# Changing a two-helix minibinder against a carrier domain protein

The target is a carrier domain-containing protein from Actinomycetes, possibly a single domain of it: MDGAKVLSETTPDATAGRDITREVIRSVAAMTRRRPEDITGATRFHQDLDFDSTNVLELLMRLEADLDIEFDPDTFGTSAFETVDSLAAHVRTVFGA

The starting binder has 63 residues: PPREELLKMFKELEKELAPKLKPILKAAPGLSEETIRIITFIILLPIILSIYFIYKKIKKKLN

Here is the predicted structure of the unmutated complex.
Amino acid sequence: MDGAKVLSETTPDATAGRDITREVIRSVAAMTRRRPEDITGATRFHQDLDFDSTNVLELLMRLEADLDIEFDPDTFGTSAFETVDSLAAHVRTVFGA
Amino acid sequence: PPREELLKMFKELEKELAPKLKPILKAAPGLSEETIRIITFIILLPIILSIYFIYKKIKKKLN
């Protein structure tokens, strides 16, 4: 549990750098009309959120636009789309270059 | 085309492909419905993503 993130009125001031996991959660929450608090890093896209392959694609498109990045299929496999954490880790490698 | 129009096209493609895969998987003994859905997702995901990234590569060359 991230202590700074458990308050009901949370400000994102601790994210002067990029908080990739939060950005993924925000996009997923918007796509599924869930509260961000109901989504964790361990949440599985297909098994928990009932994502099909087009839902995963939509999430990628949202992240590319929101983060102003371009994903390269040669740098990741489909295992990156198992959980929120796995996707966030891959997105971080795009920024870490 | 706008992002929404592209997603509609991919949703139609997935709707066309998934019904063709599921009967083949159901013919295999011992697979639960949940397992069949997961396998279908694993097969379709790289197909959909590959088509999208090929489209993006072509679009970038036109810039």
């Amino acid at each position: 549990m991230d202590g700074a993130k458990v308050l009901s009125e949370t400000t994102p001031d601790a994210t002067a750098g990029r908080d990739i996991t939060r950005e993924v959660i925000r996009s997923v929450a918007a796509m599924t009309r869930r509260r961000p608090e109901d989504i964790t890093g361990a949440t599985r896209f297909h098994q928990d959120l009932d994502f099909d392959s087009t839902n995963v694609l939509e999430l990628l498109m949202r992240l590319e636009a929101d983060l102003d990045i371009e994903f390269d299929p040669d740098t990741f496999g489909t295992s990156a789309f198992e959980t929120v954490d796995s996707l966030a880790a891959h997105v971080r490698t795009v920024f870490g270059a | 085309p706008p992002r929404e129009e592209l997603l509609k096209m991919f949703k139609e493609l997935e709707k066309e492909l998934a019904p063709k895969l599921k009967p083949i998987l159901k013919a295999a003994p011992g697979l639960s419905e949940e397992t069949i859905r997961i396998i279908t997702f694993i097969i379709l995901l790289p197909i959909i993503l590959s088509i999208y990234f090929i489209y993006k590569k072509i679009k970038k060359k036109l810039n």

The target site is largely helical. A hydrophobic patch runs from Val56, Leu57, Leu60 and Met61 toward Phe71, Pro73, Phe76 and Phe81. Around it lie polar His46, Gln47, Ser53 and Thr54, and acidic Asp50, Asp52, Glu58, Glu64 and Glu70. The binder's first helix follows the target from Asp52 to Met61, while its second spans the site.

All structures and binding effects here come from evaluating computer models, with nothing measured. Each round alters the best design so far, called the reference, and is compared with it.

## Round 1: E14R + K61A

E14R + K61A is predicted to stabilize the complex. In the binder's first helix, Glu14 hydrogen bonds to target Ser53 and Thr54 but puts its negative charge near target Asp52. Arg14 trades those bonds for a salt bridge with Asp52. Binder position 61 makes no lasting contact either way, so turning repulsion into attraction is a plausible explanation, though neither change is tested alone. Both enter the reference.

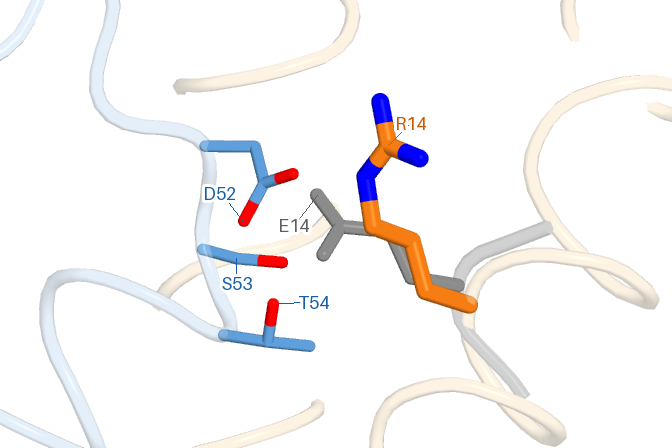
E14R beside target Asp52, Ser53 and Thr54, with the old side chain gray, the new one orange and target residues blue. These views use one predicted model apiece and draw its polar contacts as dashes; the description keeps to bonds found in a majority of the models.

## Round 2: I48V

With I48V, predicted binding is weaker. This second-helix position rests against target Ser53 and Leu57 before and after, so the contacts alone do not explain the loss. Valine, one carbon smaller, may fill the space less snugly. The reference keeps Ile48.

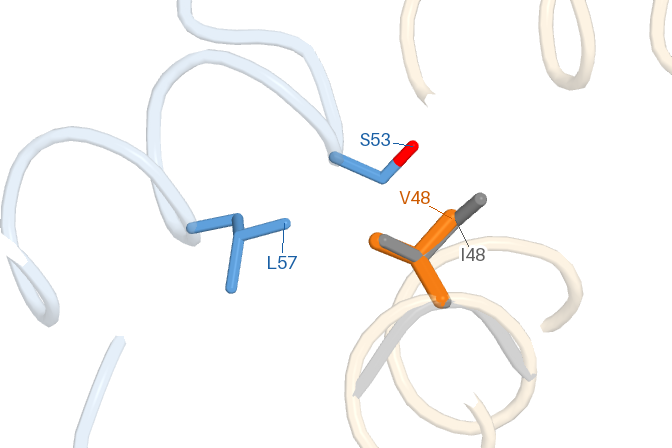
I48V with target Ser53 and Leu57.

## Round 3: R37S + I48F

R37S + I48F is expected to hurt. In the second helix, Arg37 only grazes target His46, whereas Ser37 hydrogen bonds to it. Binder Phe48 keeps isoleucine's partners and adds target Thr54. These gains leave the result unexplained, although the ring may fit awkwardly. Neither change is kept.

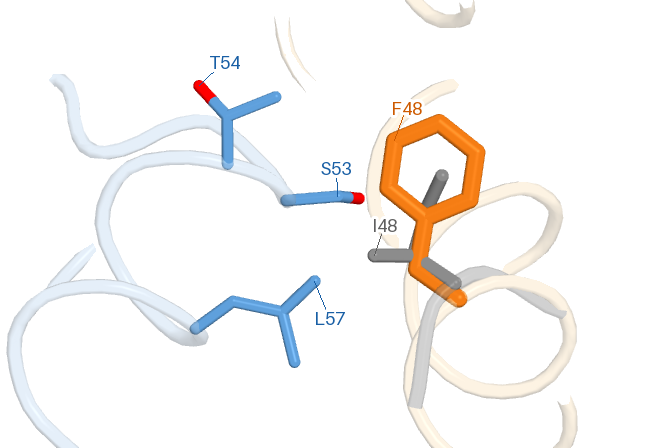
I48F with target Ser53, Thr54 and Leu57.

## Round 4: F41R + F53Q

F41R + F53Q is predicted to destabilize the complex severely. In the reference's second helix, Phe41 covers target His46, Asp52, Ser53 and Val56, and Phe53 meets target Phe71, Pro73 and Phe76. The variant cannot be placed reliably and is dropped. Replacing both rings with polar side chains probably removes important packing.

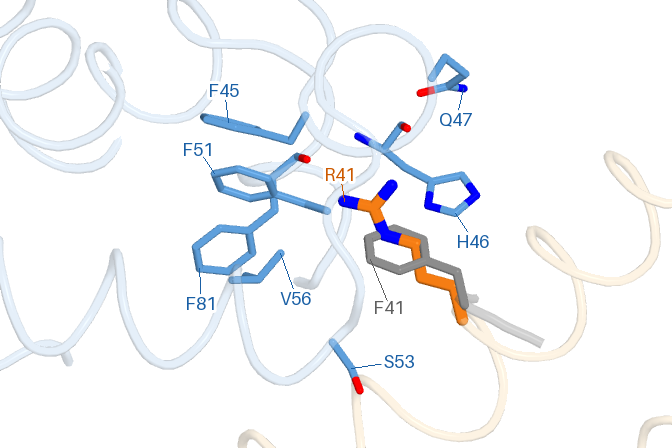
F41R, overlaid on the reference pose, near target His46, Phe51, Ser53 and Val56.

## Round 5: R37Y + K56I

Predicted binding is far weaker with R37Y + K56I. Binder Arg37 has only a glancing contact with target His46, but Lys56, farther along the second helix, forms a salt bridge with target Glu64 that isoleucine cannot make. That loss may matter, though the variant's position is too uncertain to tell. The reference stands.

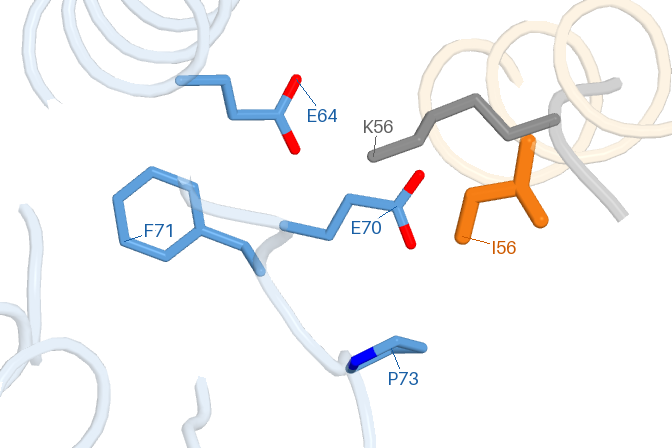
K56I, overlaid on the reference pose, near target Glu64, Glu70, Phe71 and Pro73.

## Round 6: R3N

R3N leaves predicted binding about the same. Early in the first helix, Arg3 lies against target Met61, which the shorter asparagine hardly reaches. Binder Leu6 also leaves target Met61, and binder Leu7 leaves target Leu57, suggesting that these contacts have some slack. Arg3 stays.

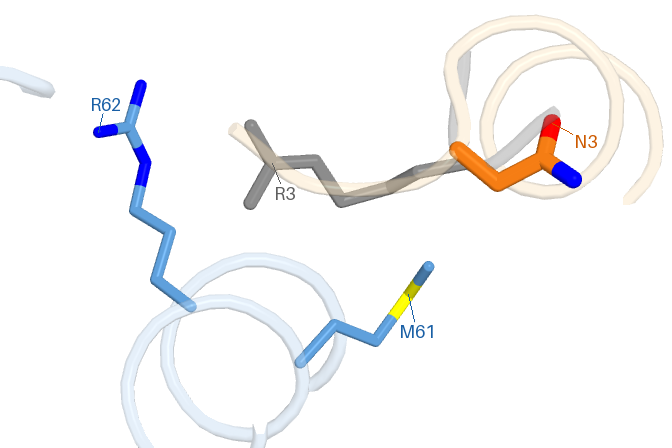
R3N with target Met61 and Arg62.

## Round 7: R3Q + L7F

R3Q + L7F is expected to hurt badly. Binder Gln3 still touches target Met61. One turn along, Leu7 contacts target Leu57, Glu58 and Met61, whereas Phe7 meets only Thr54 and Glu58. Binder Leu6 and Leu49 also lose hydrophobic contacts. The bulky ring may disturb how both helices sit, but its effect is not isolated. The pair is discarded.

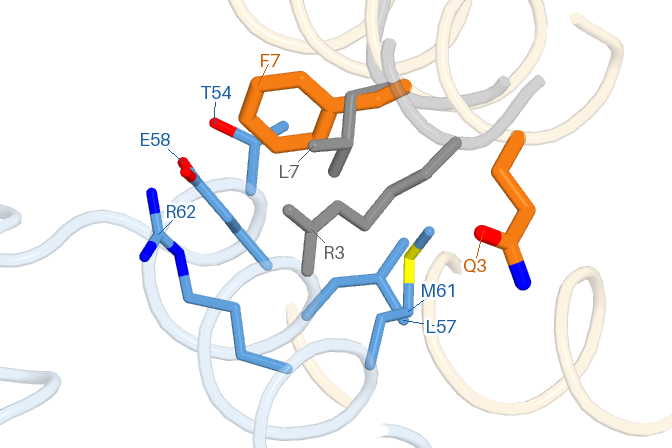
R3Q + L7F with target Thr54, Leu57, Glu58 and Met61.

## Round 8: K11R + I38Y

With K11R + I38Y, predicted binding is stronger. In the first helix, Arg11 retains lysine's contact with target Thr54 and adds a salt bridge to target Glu58. In the second, Ile38 merely brushes target His46, while the larger Tyr38 lies against both His46 and Gln47. Charge pairing, broader coverage or both could be responsible. The pair joins the reference.

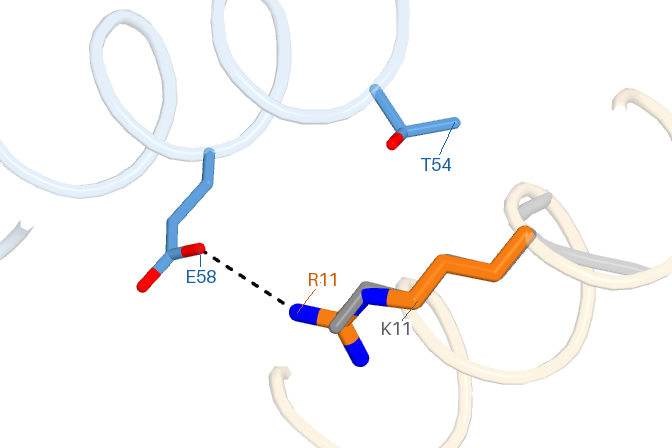
K11R with target Thr54 and Glu58.

## Round 9: P46A + L49A

P46A + L49A is predicted to destabilize the complex. Midway along the second helix, Pro46 contacts target Thr78, and Leu49 reaches target Leu57 and Phe81. Binder Ala46 scarcely meets Thr78, and Ala49 has no consistent partner. The small methyl groups probably leave hydrophobic surface uncovered. The reference is unchanged.

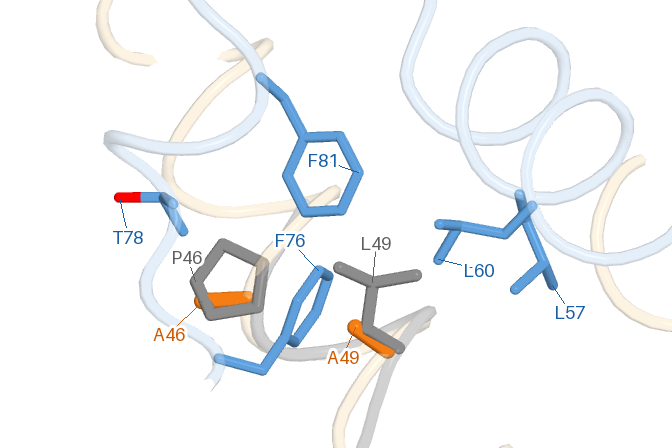
P46A + L49A with target Leu57, Leu60, Phe76, Thr78 and Phe81.

## Round 10: F41Q + L45V

F41Q + L45V makes predicted binding much weaker. Binder Gln41 hydrogen bonds to target Ser53 but gives up the ring's contacts with target His46, Phe51 and Val56. A turn away, Val45 loses leucine's reach to target Thr78 and Phe81. The new hydrogen bonds apparently cannot repay the lost packing, and neither change is retained.

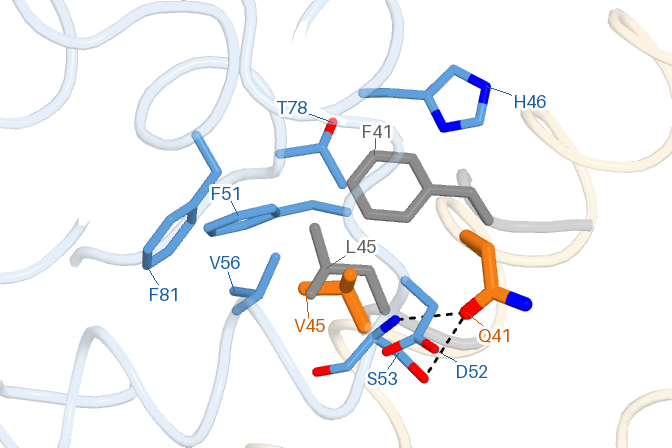
F41Q + L45V with target His46, Phe51, Ser53, Val56, Thr78 and Phe81.

## Round 11: L7A

L7A is expected to hurt. Binder Leu7 sits against target Leu57, Glu58 and Met61, while alanine only skims the last two. This single change suggests that leucine's nonpolar bulk helps seat the first helix. Leu7 remains.

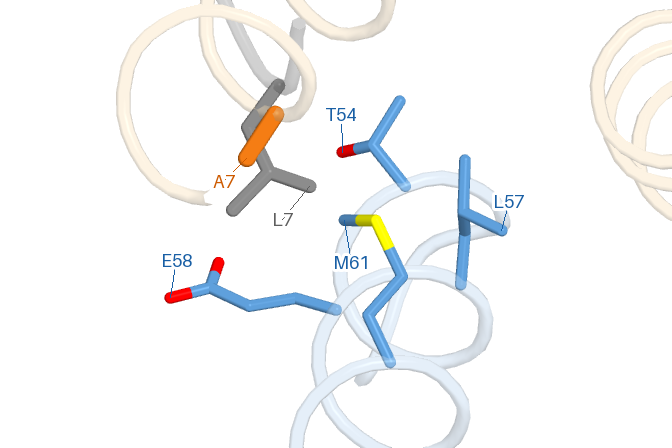
L7A with target Thr54, Leu57, Glu58 and Met61.

## Round 12: F53Y

F53Y is predicted to stabilize the complex. Binder Tyr53 preserves the ring's packing against target Phe71, Pro73 and Phe76, loses Leu60, and gains a hydrogen bond to Glu64. Nearby, binder Leu49 picks up target Leu60 and Phe76, while contacts with target Thr78 lapse. Tyrosine seems suited to this boundary, offering a ring to the hydrophobic patch and a hydroxyl to its acidic edge. This becomes the reference.

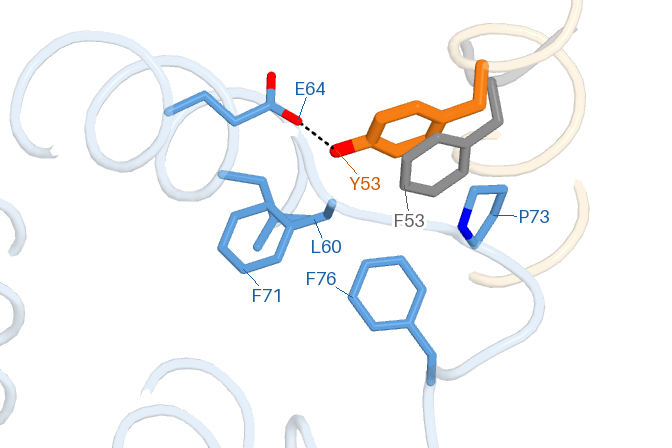
F53Y with target Leu60, Glu64, Phe71, Pro73 and Phe76.

## Round 13: I48Q + Y53L

After I48Q + Y53L, predicted binding is far weaker. Binder Gln48 hydrogen bonds to target Ser53 and Thr54 and still touches Leu57. Binder Leu53 keeps only target Pro73, losing Glu64, Phe71 and Phe76. Both the missing ring and the cost of burying a polar group may contribute. The pair is set aside.

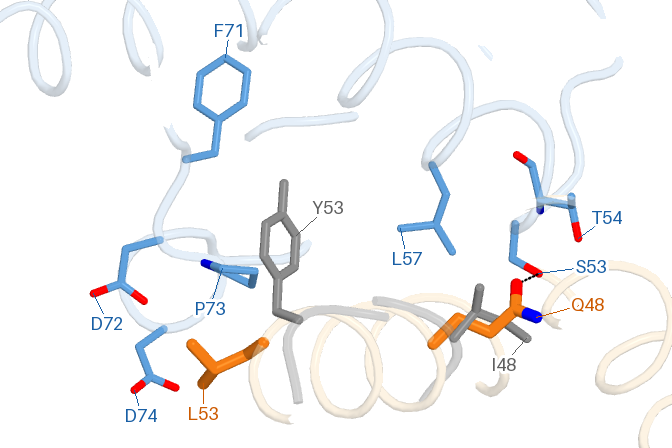
I48Q + Y53L with target Ser53, Thr54, Leu57, Phe71 and Pro73.

## Round 14: R11K + Y52N

R11K + Y52N is expected to hurt greatly. Binder Arg11 contacts target Thr54, and Tyr52, in the second helix, covers target Leu57 and Met61. No dependable arrangement emerges for the variant. Since earlier references accommodate Lys11, the lost ring is the likelier cause, though it is not tested alone. The reference holds.

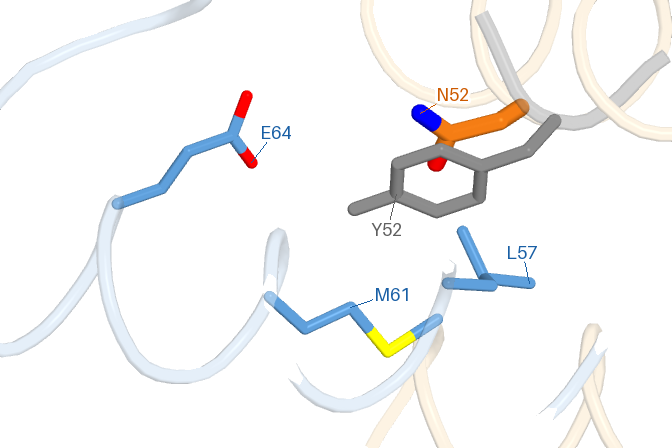
Y52N, overlaid on the reference pose, near target Leu57, Met61 and Glu64.

## Round 15: Y38L + F41R

Y38L + F41R is predicted to destabilize the complex sharply. Together, the two binder rings cover target His46, Gln47, Phe51 and their neighbors. The variant's contacts cannot be assigned with confidence, and it is dropped. Every replacement of binder Phe41 has fared very poorly, though always alongside another change.

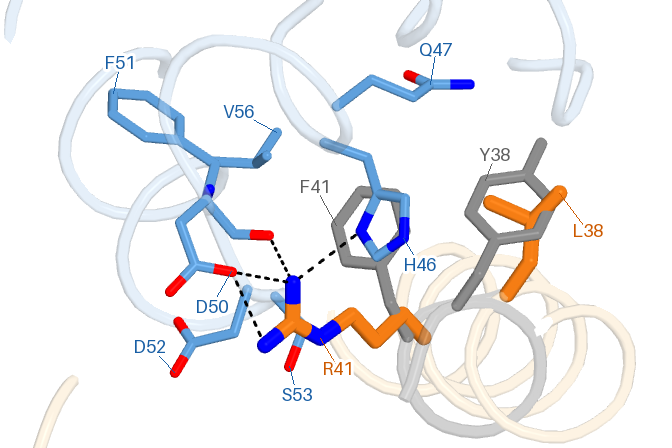
Y38L + F41R with target His46, Gln47, Phe51, Asp52 and Val56.

## Round 16: R14Y + L49P

Predicted binding is much weaker with R14Y + L49P. Tyrosine cannot reproduce binder Arg14's salt bridge to target Asp52. Proline removes binder Leu49's side chain from target Leu57, Leu60, Phe76 and Phe81, and may distort the second helix. Without a trustworthy model of the variant, these explanations remain tentative. Neither change carries forward.

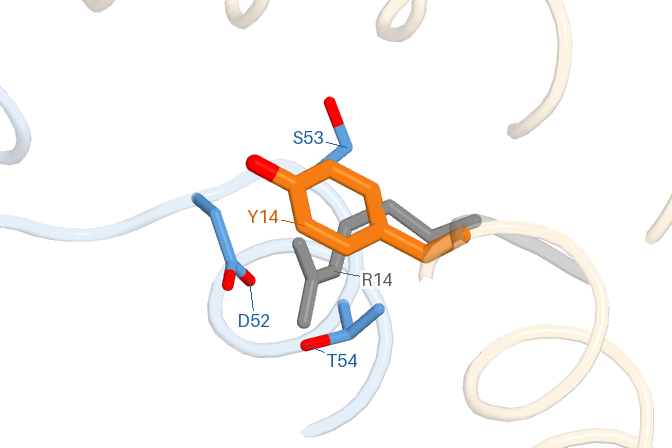
R14Y with target Asp52, Ser53 and Thr54.

## Round 17: F10L

F10L is expected to hurt. In the first helix, Phe10 rests on target Leu57, whereas leucine makes only faint contact with target Thr54 and Leu57. Binder Arg3 and Leu6 also lose target Met61, so the ring may help position the helix. Phe10 stays.

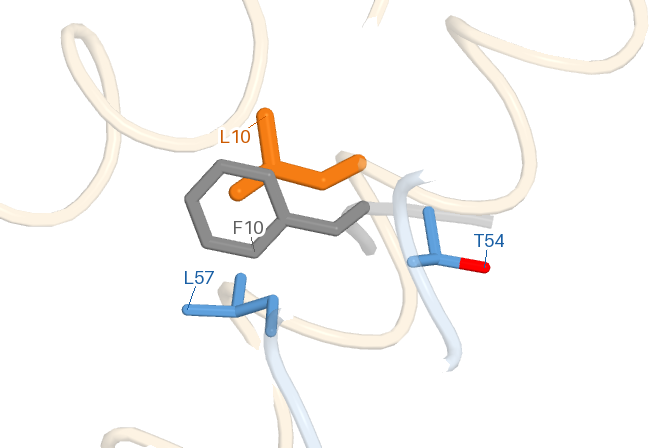
F10L with target Thr54 and Leu57.

## Round 18: L7M + I48E

L7M + I48E is predicted to destabilize the complex. Binder Met7 exchanges target Leu57 for Thr54, and binder Glu48 leaves Leu57 while hydrogen bonding to target Ser53 and Thr54. Binder Leu49 loses Leu57 too. Uncovering that leucine and adding negative charge near an acidic surface are both plausible costs. The pair is not kept.

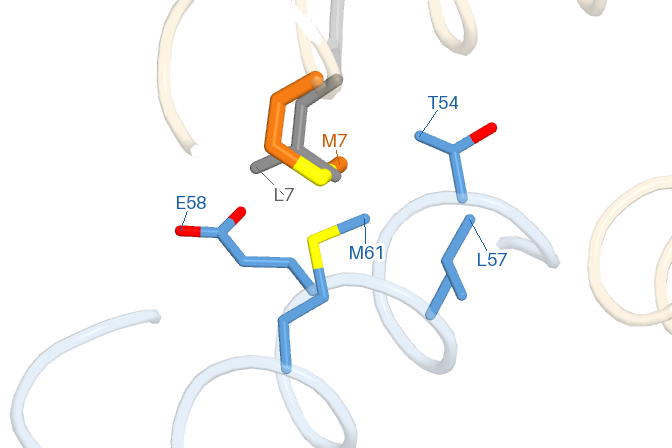
L7M with target Thr54, Leu57, Glu58 and Met61.

## The resulting design

The best design carries E14R + K61A, K11R + I38Y and F53Y: PPREELLKMFRELRKELAPKLKPILKAAPGLSEETIRYITFIILLPIILSIYYIYKKIKKALN

Its predicted binding is far stronger than the starting design's, and its interface is modelled with confidence.

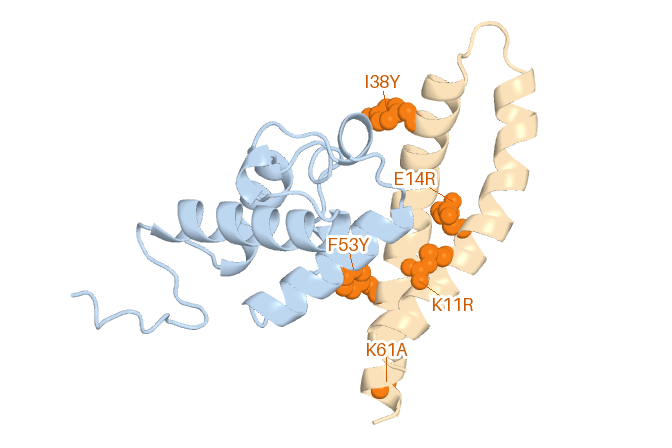
The whole final complex, with the target pale blue, the binder pale orange and side chains that differ from the start as orange spheres.

## What this target wants from a binder

The predictions favor a hydrophobic center with well-fitted side chains. On the binder, Leu7, Phe10 and Ile48 surround target Leu57, and shrinking any one is expected to hurt. Paired changes also support aromatic Phe41 and Tyr52, leucines at 45 and 49, and possibly Tyr38. Binder position 53 favors tyrosine, which combines ring packing with a hydrogen bond to target Glu64.

Around the rim, the models favor positive charge. Binder Arg14 pairs with target Asp52, Arg37 with target Asp50, Lys56 with target Glu64 and Glu70, and Lys60 with target Glu70. Binder Arg11's bridge to target Glu58 is absent from the final model, making it less certain, and binder position 3 appears tolerant.

The predictions argue against acidic residues near target Asp52, proline at binder position 49, and extra bulk at 7 or 48, although each lesson comes from paired changes. They also consistently disfavor variants that trade central hydrophobic side chains for polar ones, even when new hydrogen bonds form.